# Reading a minibinder's interface with a DUF4411 family protein

A phenylalanine sits at the start of a helix in our target, a DUF4411 family protein from Actinomycetes, with a loop just before it and the chain's last strand nearby. Facing it is a 63-residue minibinder made of a short strand and two helices.

Target sequence: MYLLDANIFIQSNRAHYGLDFVPAFWDWLDDSYNAGLLKSIKKVGDEISAGNDDLTTWAANRPYLFATLDSSCGPHLAKLSQWATTHHFTQAAINDFLSVADYQLVAYARAHNMTVVTMEKADPKRKNKIKIPDACVAMGVKWKGPFDMLRDEKASFVLK

Starting binder: HEPPATVDIPEQRVQAAANVARLDEELRRDVPGLSEEKLQEELDMLDSFQREFIDLIAEAAAQ

This is the structural model for those sequences.
Amino acid sequence: MYLLDANIFIQSNRAHYGLDFVPAFWDWLDDSYNAGLLKSIKKVGDEISAGNDDLTTWAANRPYLFATLDSSCGPHLAKLSQWATTHHFTQAAINDFLSVADYQLVAYARAHNMTVVTMEKADPKRKNKIKIPDACVAMGVKWKGPFDMLRDEKASFVLK
Amino acid sequence: HEPPATVDIPEQRVQAAANVARLDEELRRDVPGLSEEKLQEELDMLDSFQREFIDLIAEAAAQ
Repeated sequence: MYLLDANIFIQSNRAHYGLDFVPAFWDWLDDSYNAGLLKSIKKVGDEISAGNDDLTTWAANRPYLFATLDSSCGPHLAKLSQWATTHHFTQAAINDFLSVADYQLVAYARAHNMTVVTMEKADPKRKNKIKIPDACVAMGVKWKGPFDMLRDEKASFVLK
Repeated sequence: HEPPATVDIPEQRVQAAANVARLDEELRRDVPGLSEEKLQEELDMLDSFQREFIDLIAEAAAQ
């Protein structure tokens, strides 16, 4: 089961002008969610709802796609916070990470044994930004890119 | 779901470049305090997403 970061939704929305495959991608996400293959979290839904666009409306119609954190996440939130504050990161990087969906996403994925889907690349030496893949390594969470997910799931896009 | 349609890959790449240019204009207009470094990161993210998607579609069409 996959857990999607906010950029999967944001970038597909930014890409929808004149790219015929984007509607098929949104249909694939709906089908896959209904099949129990993927979801995201409430904080991601909140972040993408900051805009006033079709993505906001799309997300508002799918509240169950964006799961609320449960009590099982607590120990993992604590461990991830400990790692972030005791590793080589700048205070600005720590504050940003703890304030955005990335923090909750990795903890949720650990609690529920899910694979994180992100466009971010690992950068273990970077001090001024905590990258999702590096947080995943710290927590023993699997991750992959969205196009690796599509290939691994043998996605067959229906284009108009 | 409807059957797959033929995709004009060269045209899709042209549109992808236009989307990046549109985002550049929008971010400069709507977020005037955005640093050039942060702006470039946003543009690179969209560019990578669209390139990877078009490559996936082109790969599938070649099989």

Every structure and binding change here comes from a model's predictions, and none is measured. Each round makes substitutions in the parent sequence, the best design so far, and is judged against it.

## The first helix and the strand

What happens when binder glutamine 12, which hydrogen bonds to the backbone of target Gly18 and Asp20 and touches Leu19, changes to tryptophan? Predicted affinity falls sharply. The ring lies against target Leu19, Phe21 and Leu159, the hydrogen bonds vanish, and binder Gln15 lets go of target Tyr17. Its bulk may disturb how the helix meets the loop.

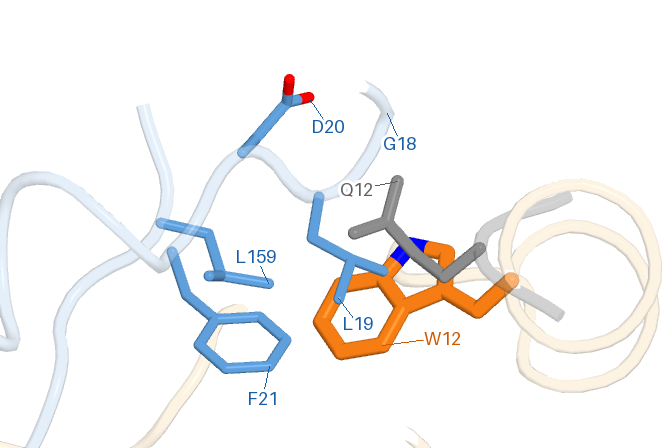
Glutamine 12 to tryptophan, with the old side chain gray, the new one orange, and target residues including Leu19, Phe21 and Leu159 blue. Only one of the repeated predictions is pictured each time, with dashes for its possible hydrogen bonds; a bond that most other predictions lack is treated as absent in the text.

How does alanine 5 to isoleucine fare, where the binder's strand meets target Leu159 and Lys160? This variant is expected to be a much weaker binder. The model cannot place it reliably, so no contacts explain the loss.

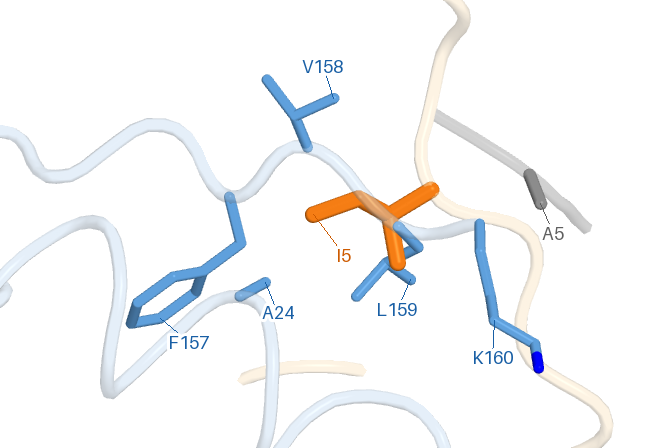
Alanine 5 to isoleucine, overlaid on the parent's pose near target Phe157 through Lys160.

What about glutamate 2 to valine together with leucine 23 to glutamate? Binder Glu2 has no lasting partner, while Leu23 rests against target Arg14. Predicted affinity drops steeply, and the binding position becomes uncertain. Either substitution could be responsible.

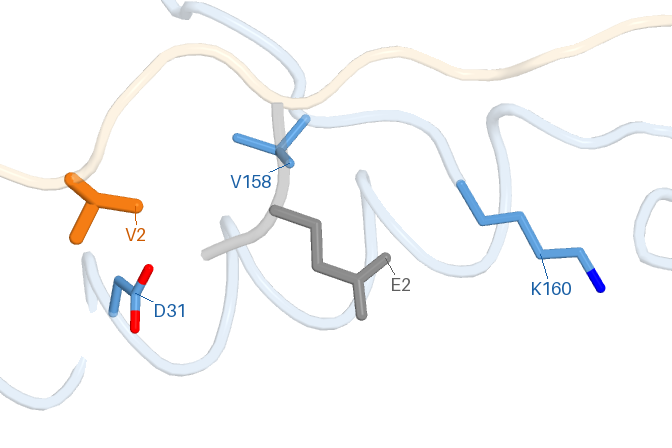
Glutamate 2 to valine, overlaid on the parent's pose near target Asp31, Val158 and Lys160.

## The aromatic patch and its surroundings

What follows from glutamate 2 to isoleucine plus phenylalanine 53 to tryptophan? Unlike the free Glu2, binder Phe53 nestles among target Phe21, Phe25, Phe147 and Phe157. The model predicts far weaker binding. Trp53 keeps those neighbours and Ile2 reaches target Trp28, but binder Gln12 and Gln15 lose hydrogen bonds to the target loop. The larger ring may shift the binder, though its effect is not isolated.

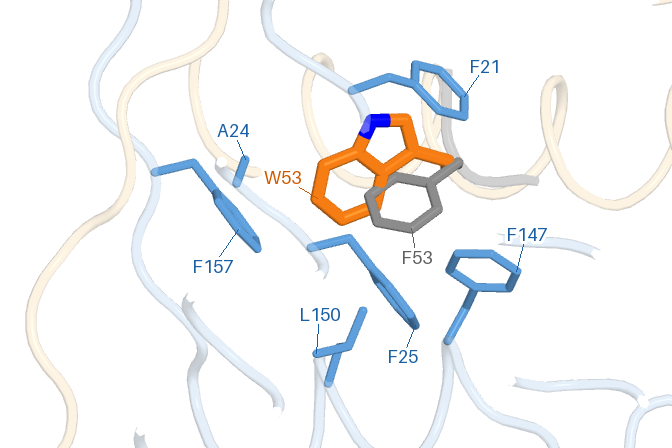
Phenylalanine 53 to tryptophan among target Phe21, Phe25, Phe147 and Phe157.

What does leucine 23 to alanine do, shortening the binder side chain that leans on target Arg14? Predicted affinity falls a long way, and no dependable pose emerges. Leucine probably helps seat the helix by covering the hydrocarbon stem of the arginine, which would also fit the earlier glutamate result.

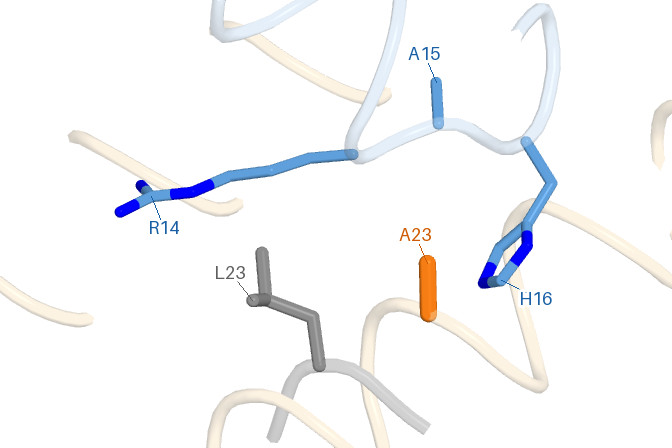
Leucine 23 to alanine beside target Arg14, Ala15 and His16.

Binder Pro4 only grazes target Phe157, Val158 and Leu159, so what comes of proline 4 to tryptophan? Expected binding is about the same. The ring settles against target Ser156 and Phe157, apparently without a net benefit.

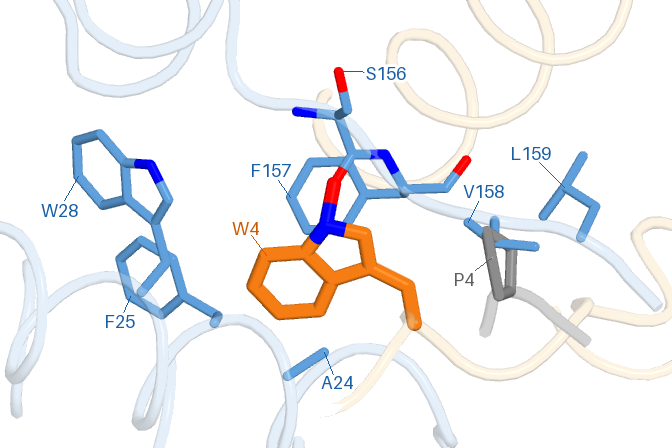
Proline 4 to tryptophan near target Trp28, Ser156 and Phe157.

How do histidine 1 to glycine and isoleucine 57 to leucine perform together? Binder His1 has no stable contact, and Ile57 touches target Phe21 and Phe157. Predicted affinity holds level. Gly1 stays free, while Leu57 retains only Phe21, perhaps enough for a similarly sized hydrophobic residue to do the job.

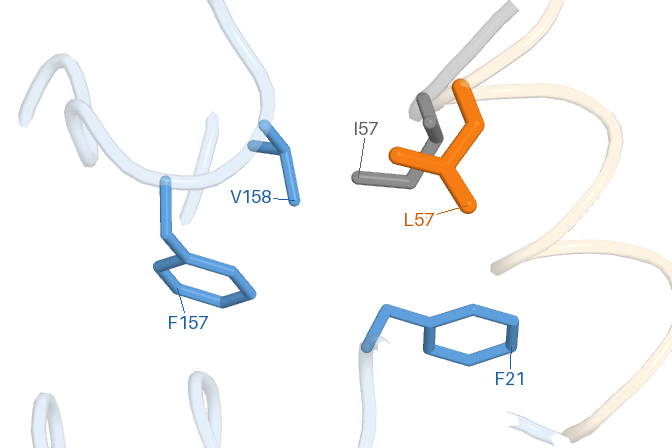
Isoleucine 57 to leucine beside target Phe21 and Phe157.

## Around the target's loop

What if histidine 1 goes to arginine and glutamine 12 to leucine, altering the binder's free tip and its hydrogen bonds to target Gly18 and Asp20? There is little change in predicted affinity. Arg1 finds no partner, and Leu12 merely brushes target Leu19. Those hydrogen bonds therefore look dispensable, suggesting that tryptophan's problem here is size.

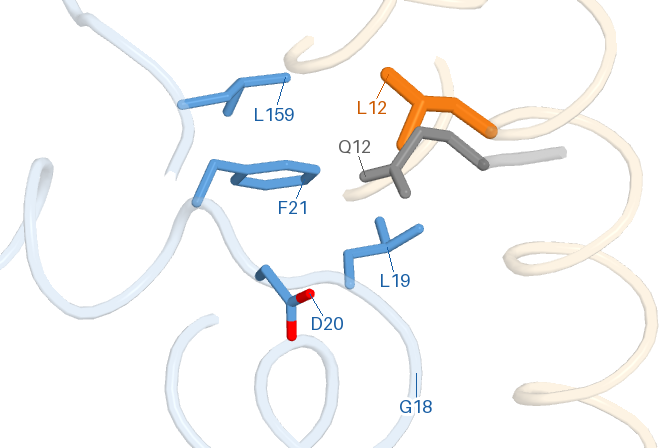
Glutamine 12 to leucine near target Gly18, Leu19 and Asp20.

Binder Asn19 hydrogen bonds to the backbone of target Ala15 and Tyr17, so how does asparagine 19 to phenylalanine compare? It is expected to be a weaker binder. The ring contacts target Arg14, Tyr17 and Gly18, but that packing probably cannot replace an amide that satisfies exposed backbone groups.

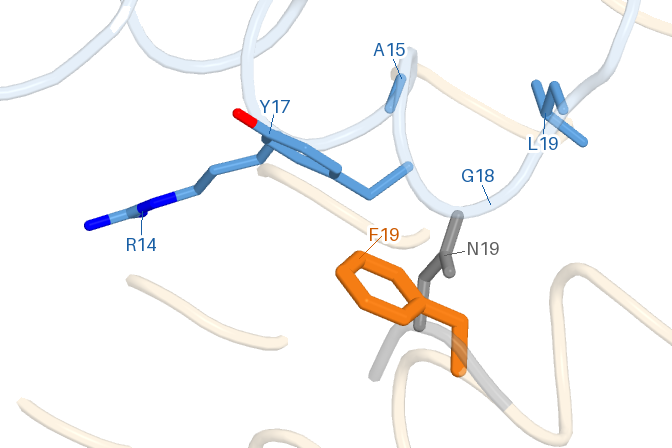
Asparagine 19 to phenylalanine near target Arg14, Ala15, Tyr17 and Gly18.

What is the effect of leucine 46 to valine? Binder Leu46 lies against target Arg14 and Ala15, and its backbone hydrogen bonds to Gln11. Modelled affinity scarcely moves. Valine gives up Ala15 but keeps the rest, which seems sufficient.

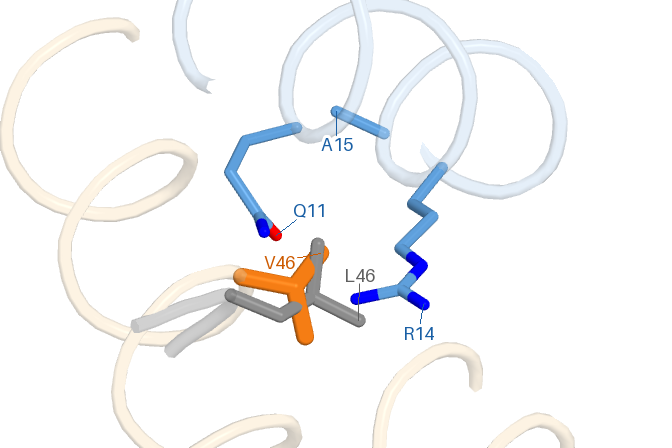
Leucine 46 to valine beside target Gln11, Arg14 and Ala15.

Where do proline 4 to methionine and arginine 22 to valine lead? Binder Pro4 skims the target's strand, and Arg22 lies against target Tyr17. The pair is expected to be a far weaker binder, with no trustworthy placement. Since position 4 accepts tryptophan, losing the arginine's contact with the aromatic ring is a plausible cause, but an unproven one.

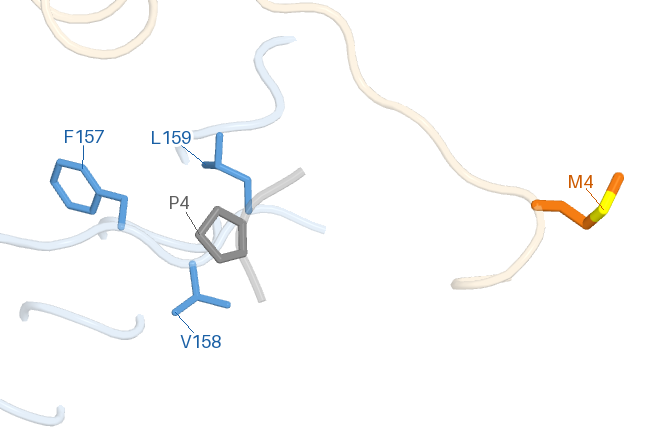
Proline 4 to methionine, overlaid on the parent's pose beside target Phe157, Val158 and Leu159.

## Along the target's strand

Does valine 7 to phenylalanine matter, where the binder's loop touches target Leu159? Predicted affinity is essentially unchanged. The ring keeps Leu159 and adds target Phe21, so extra hydrophobic contact here appears to count for little.

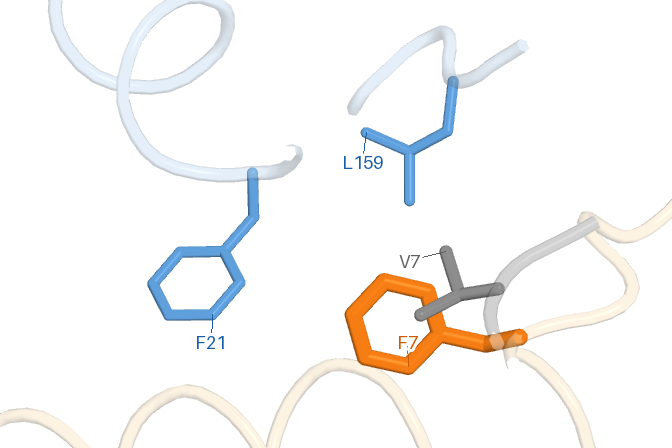
Valine 7 to phenylalanine beside target Phe21 and Leu159.

And proline 3 to tryptophan, at a binder position with no consistent contact? Binding is predicted to stay much as it is. Trp3 lies along target Phe157, Val158 and Leu159, while binder Val7 loses Leu159, so gain and loss may cancel.

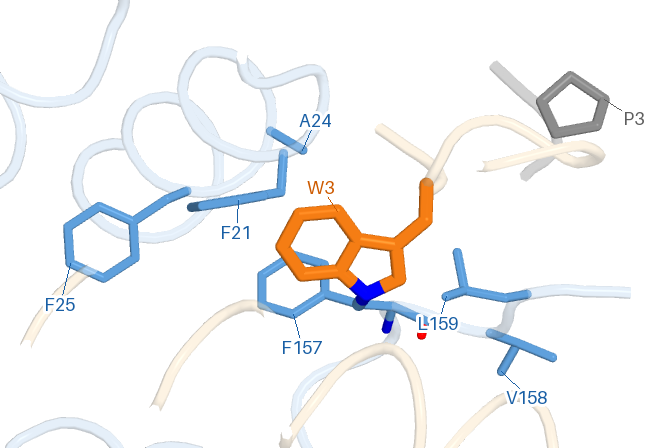
Proline 3 to tryptophan near target Phe157, Val158 and Leu159, with the old binder overlaid on the new pose.

What does histidine 1 to lysine do at the binder's unengaged tip? Computed affinity stays level. Like glycine and arginine, lysine finds no regular partner, which likely explains the indifference. The parent sequence is still the starting design.

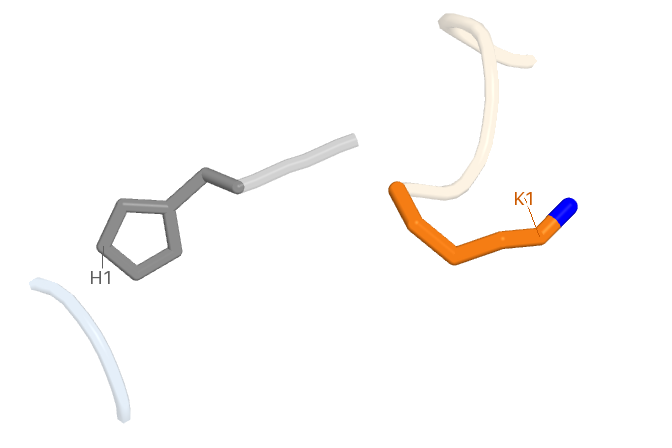
Histidine 1 to lysine, with the old binder overlaid on the new pose and no target residue close enough to draw.

What comes of proline 3 to tyrosine with valine 7 to glutamine? Binder Pro3 has no settled contact, and Val7 touches target Leu159. Predicted affinity rises greatly, and both substitutions enter the parent sequence.

Tyr3 sits against target Asp27, Trp28 and Phe157 and hydrogen bonds to Asp31, while its backbone pairs with Ser156 and Val158. Binder Gln7 touches target Lys160, and binder Ala5 gains a backbone hydrogen bond to target Phe21. Proline lacks the backbone NH used in strand pairing, but tryptophan restores that too without a predicted gain. Tyrosine's fit and hydroxyl may make the difference, although Gln7 could share the credit.

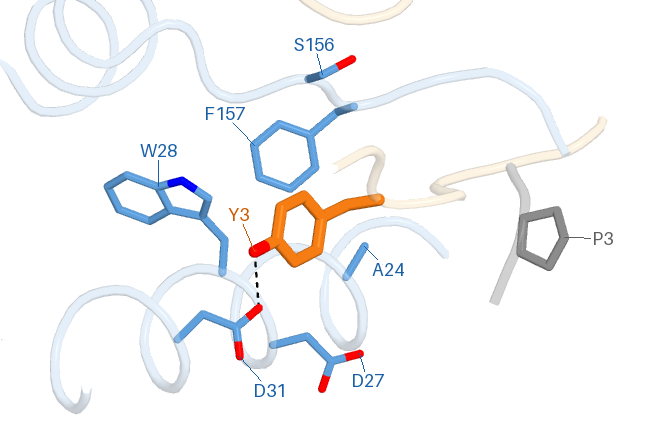
Proline 3 to tyrosine near target Asp27, Trp28, Asp31 and Phe157, with the old binder overlaid on the new pose.

How does alanine 5 to isoleucine fare in this parent sequence? Binder Ala5 now touches target Phe21 and Phe157, with backbone hydrogen bonds to Phe21 and Val158. The variant is expected to be a stronger binder and becomes the parent sequence.

Ile5 fits against target Phe21, Phe157, Val158 and Leu159, and its backbone pairs with Val158 and Lys160. Binder Thr6 now hydrogen bonds to target Asp20, and binder Gln7 to the backbone of target Gly18. Isoleucine's branched, oily side chain suits strands, yet the same substitution sharply lowers predicted affinity in the starting design. Probably it helps only once the strand is seated in this arrangement.

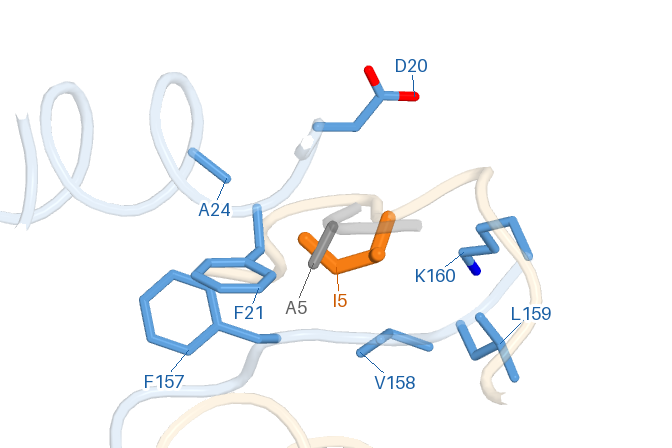
Alanine 5 to isoleucine among target Phe21 and Phe157 through Lys160.

What about isoleucine 5 to valine with glutamine 7 to methionine? Binder Ile5 spans target Phe21 and the strand, while Gln7 hydrogen bonds to the backbone of target Gly18 and Asp20. Predicted affinity is about equal, so the parent sequence stays. Val5 preserves the strand pairing and aromatic contacts, and Met7 touches target Asp20 and Leu159. Binder Gln12 takes over the hydrogen bonds to the loop, which may compensate.

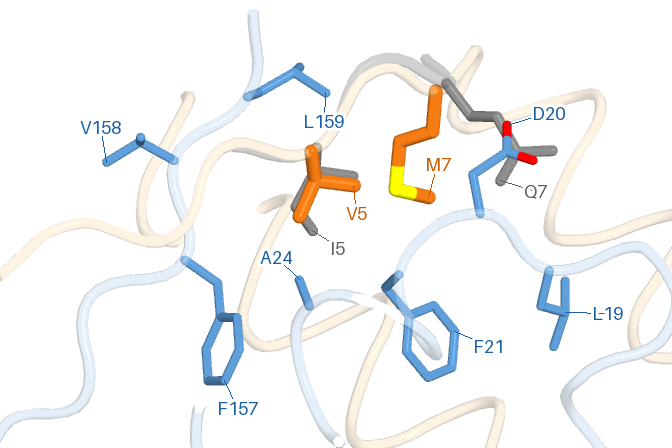
Isoleucine 5 to valine and glutamine 7 to methionine near target Asp20, Phe21, Phe157 and Leu159.

## The whole interface

The best design carries proline 3 to tyrosine, alanine 5 to isoleucine and valine 7 to glutamine. Its interface is modelled with confidence, and it is expected to be a much stronger binder than the start.

Best binder: HEYPITQDIPEQRVQAAANVARLDEELRRDVPGLSEEKLQEELDMLDSFQREFIDLIAEAAAQ

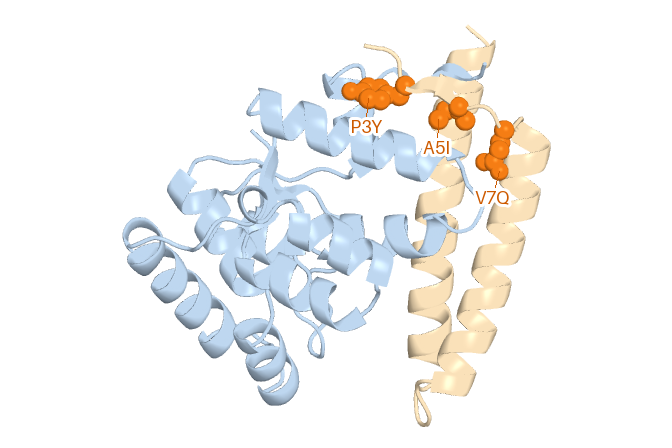
The whole complex, with the target pale blue, the binder pale orange and the side chains that differ from the start as orange spheres.

The predictions favor a binder strand paired with target Ser156 through Lys160. Binder Tyr3 reaches target Trp28 and Asp31, and in that setting position 5 suits isoleucine or valine, accompanied by glutamine or methionine respectively at 7. On the second helix, binder Phe49, Phe53 and a hydrophobic residue at 57 cover the target's phenylalanines. Binder Glu41, Glu42 and Glu59 form salt bridges with target arginines, though they and Phe49 go untested.

On the first helix, the predictions favor asparagine at 19 for the target's backbone, leucine at 23 against target Arg14, and possibly arginine at 22. They argue against tryptophan at binder position 12, phenylalanine at 19, alanine at 23 and, less certainly, tryptophan at 53. Position 1 is tolerant, and simply adding aromatic contact at 3, 4 or 7 brings no predicted gain.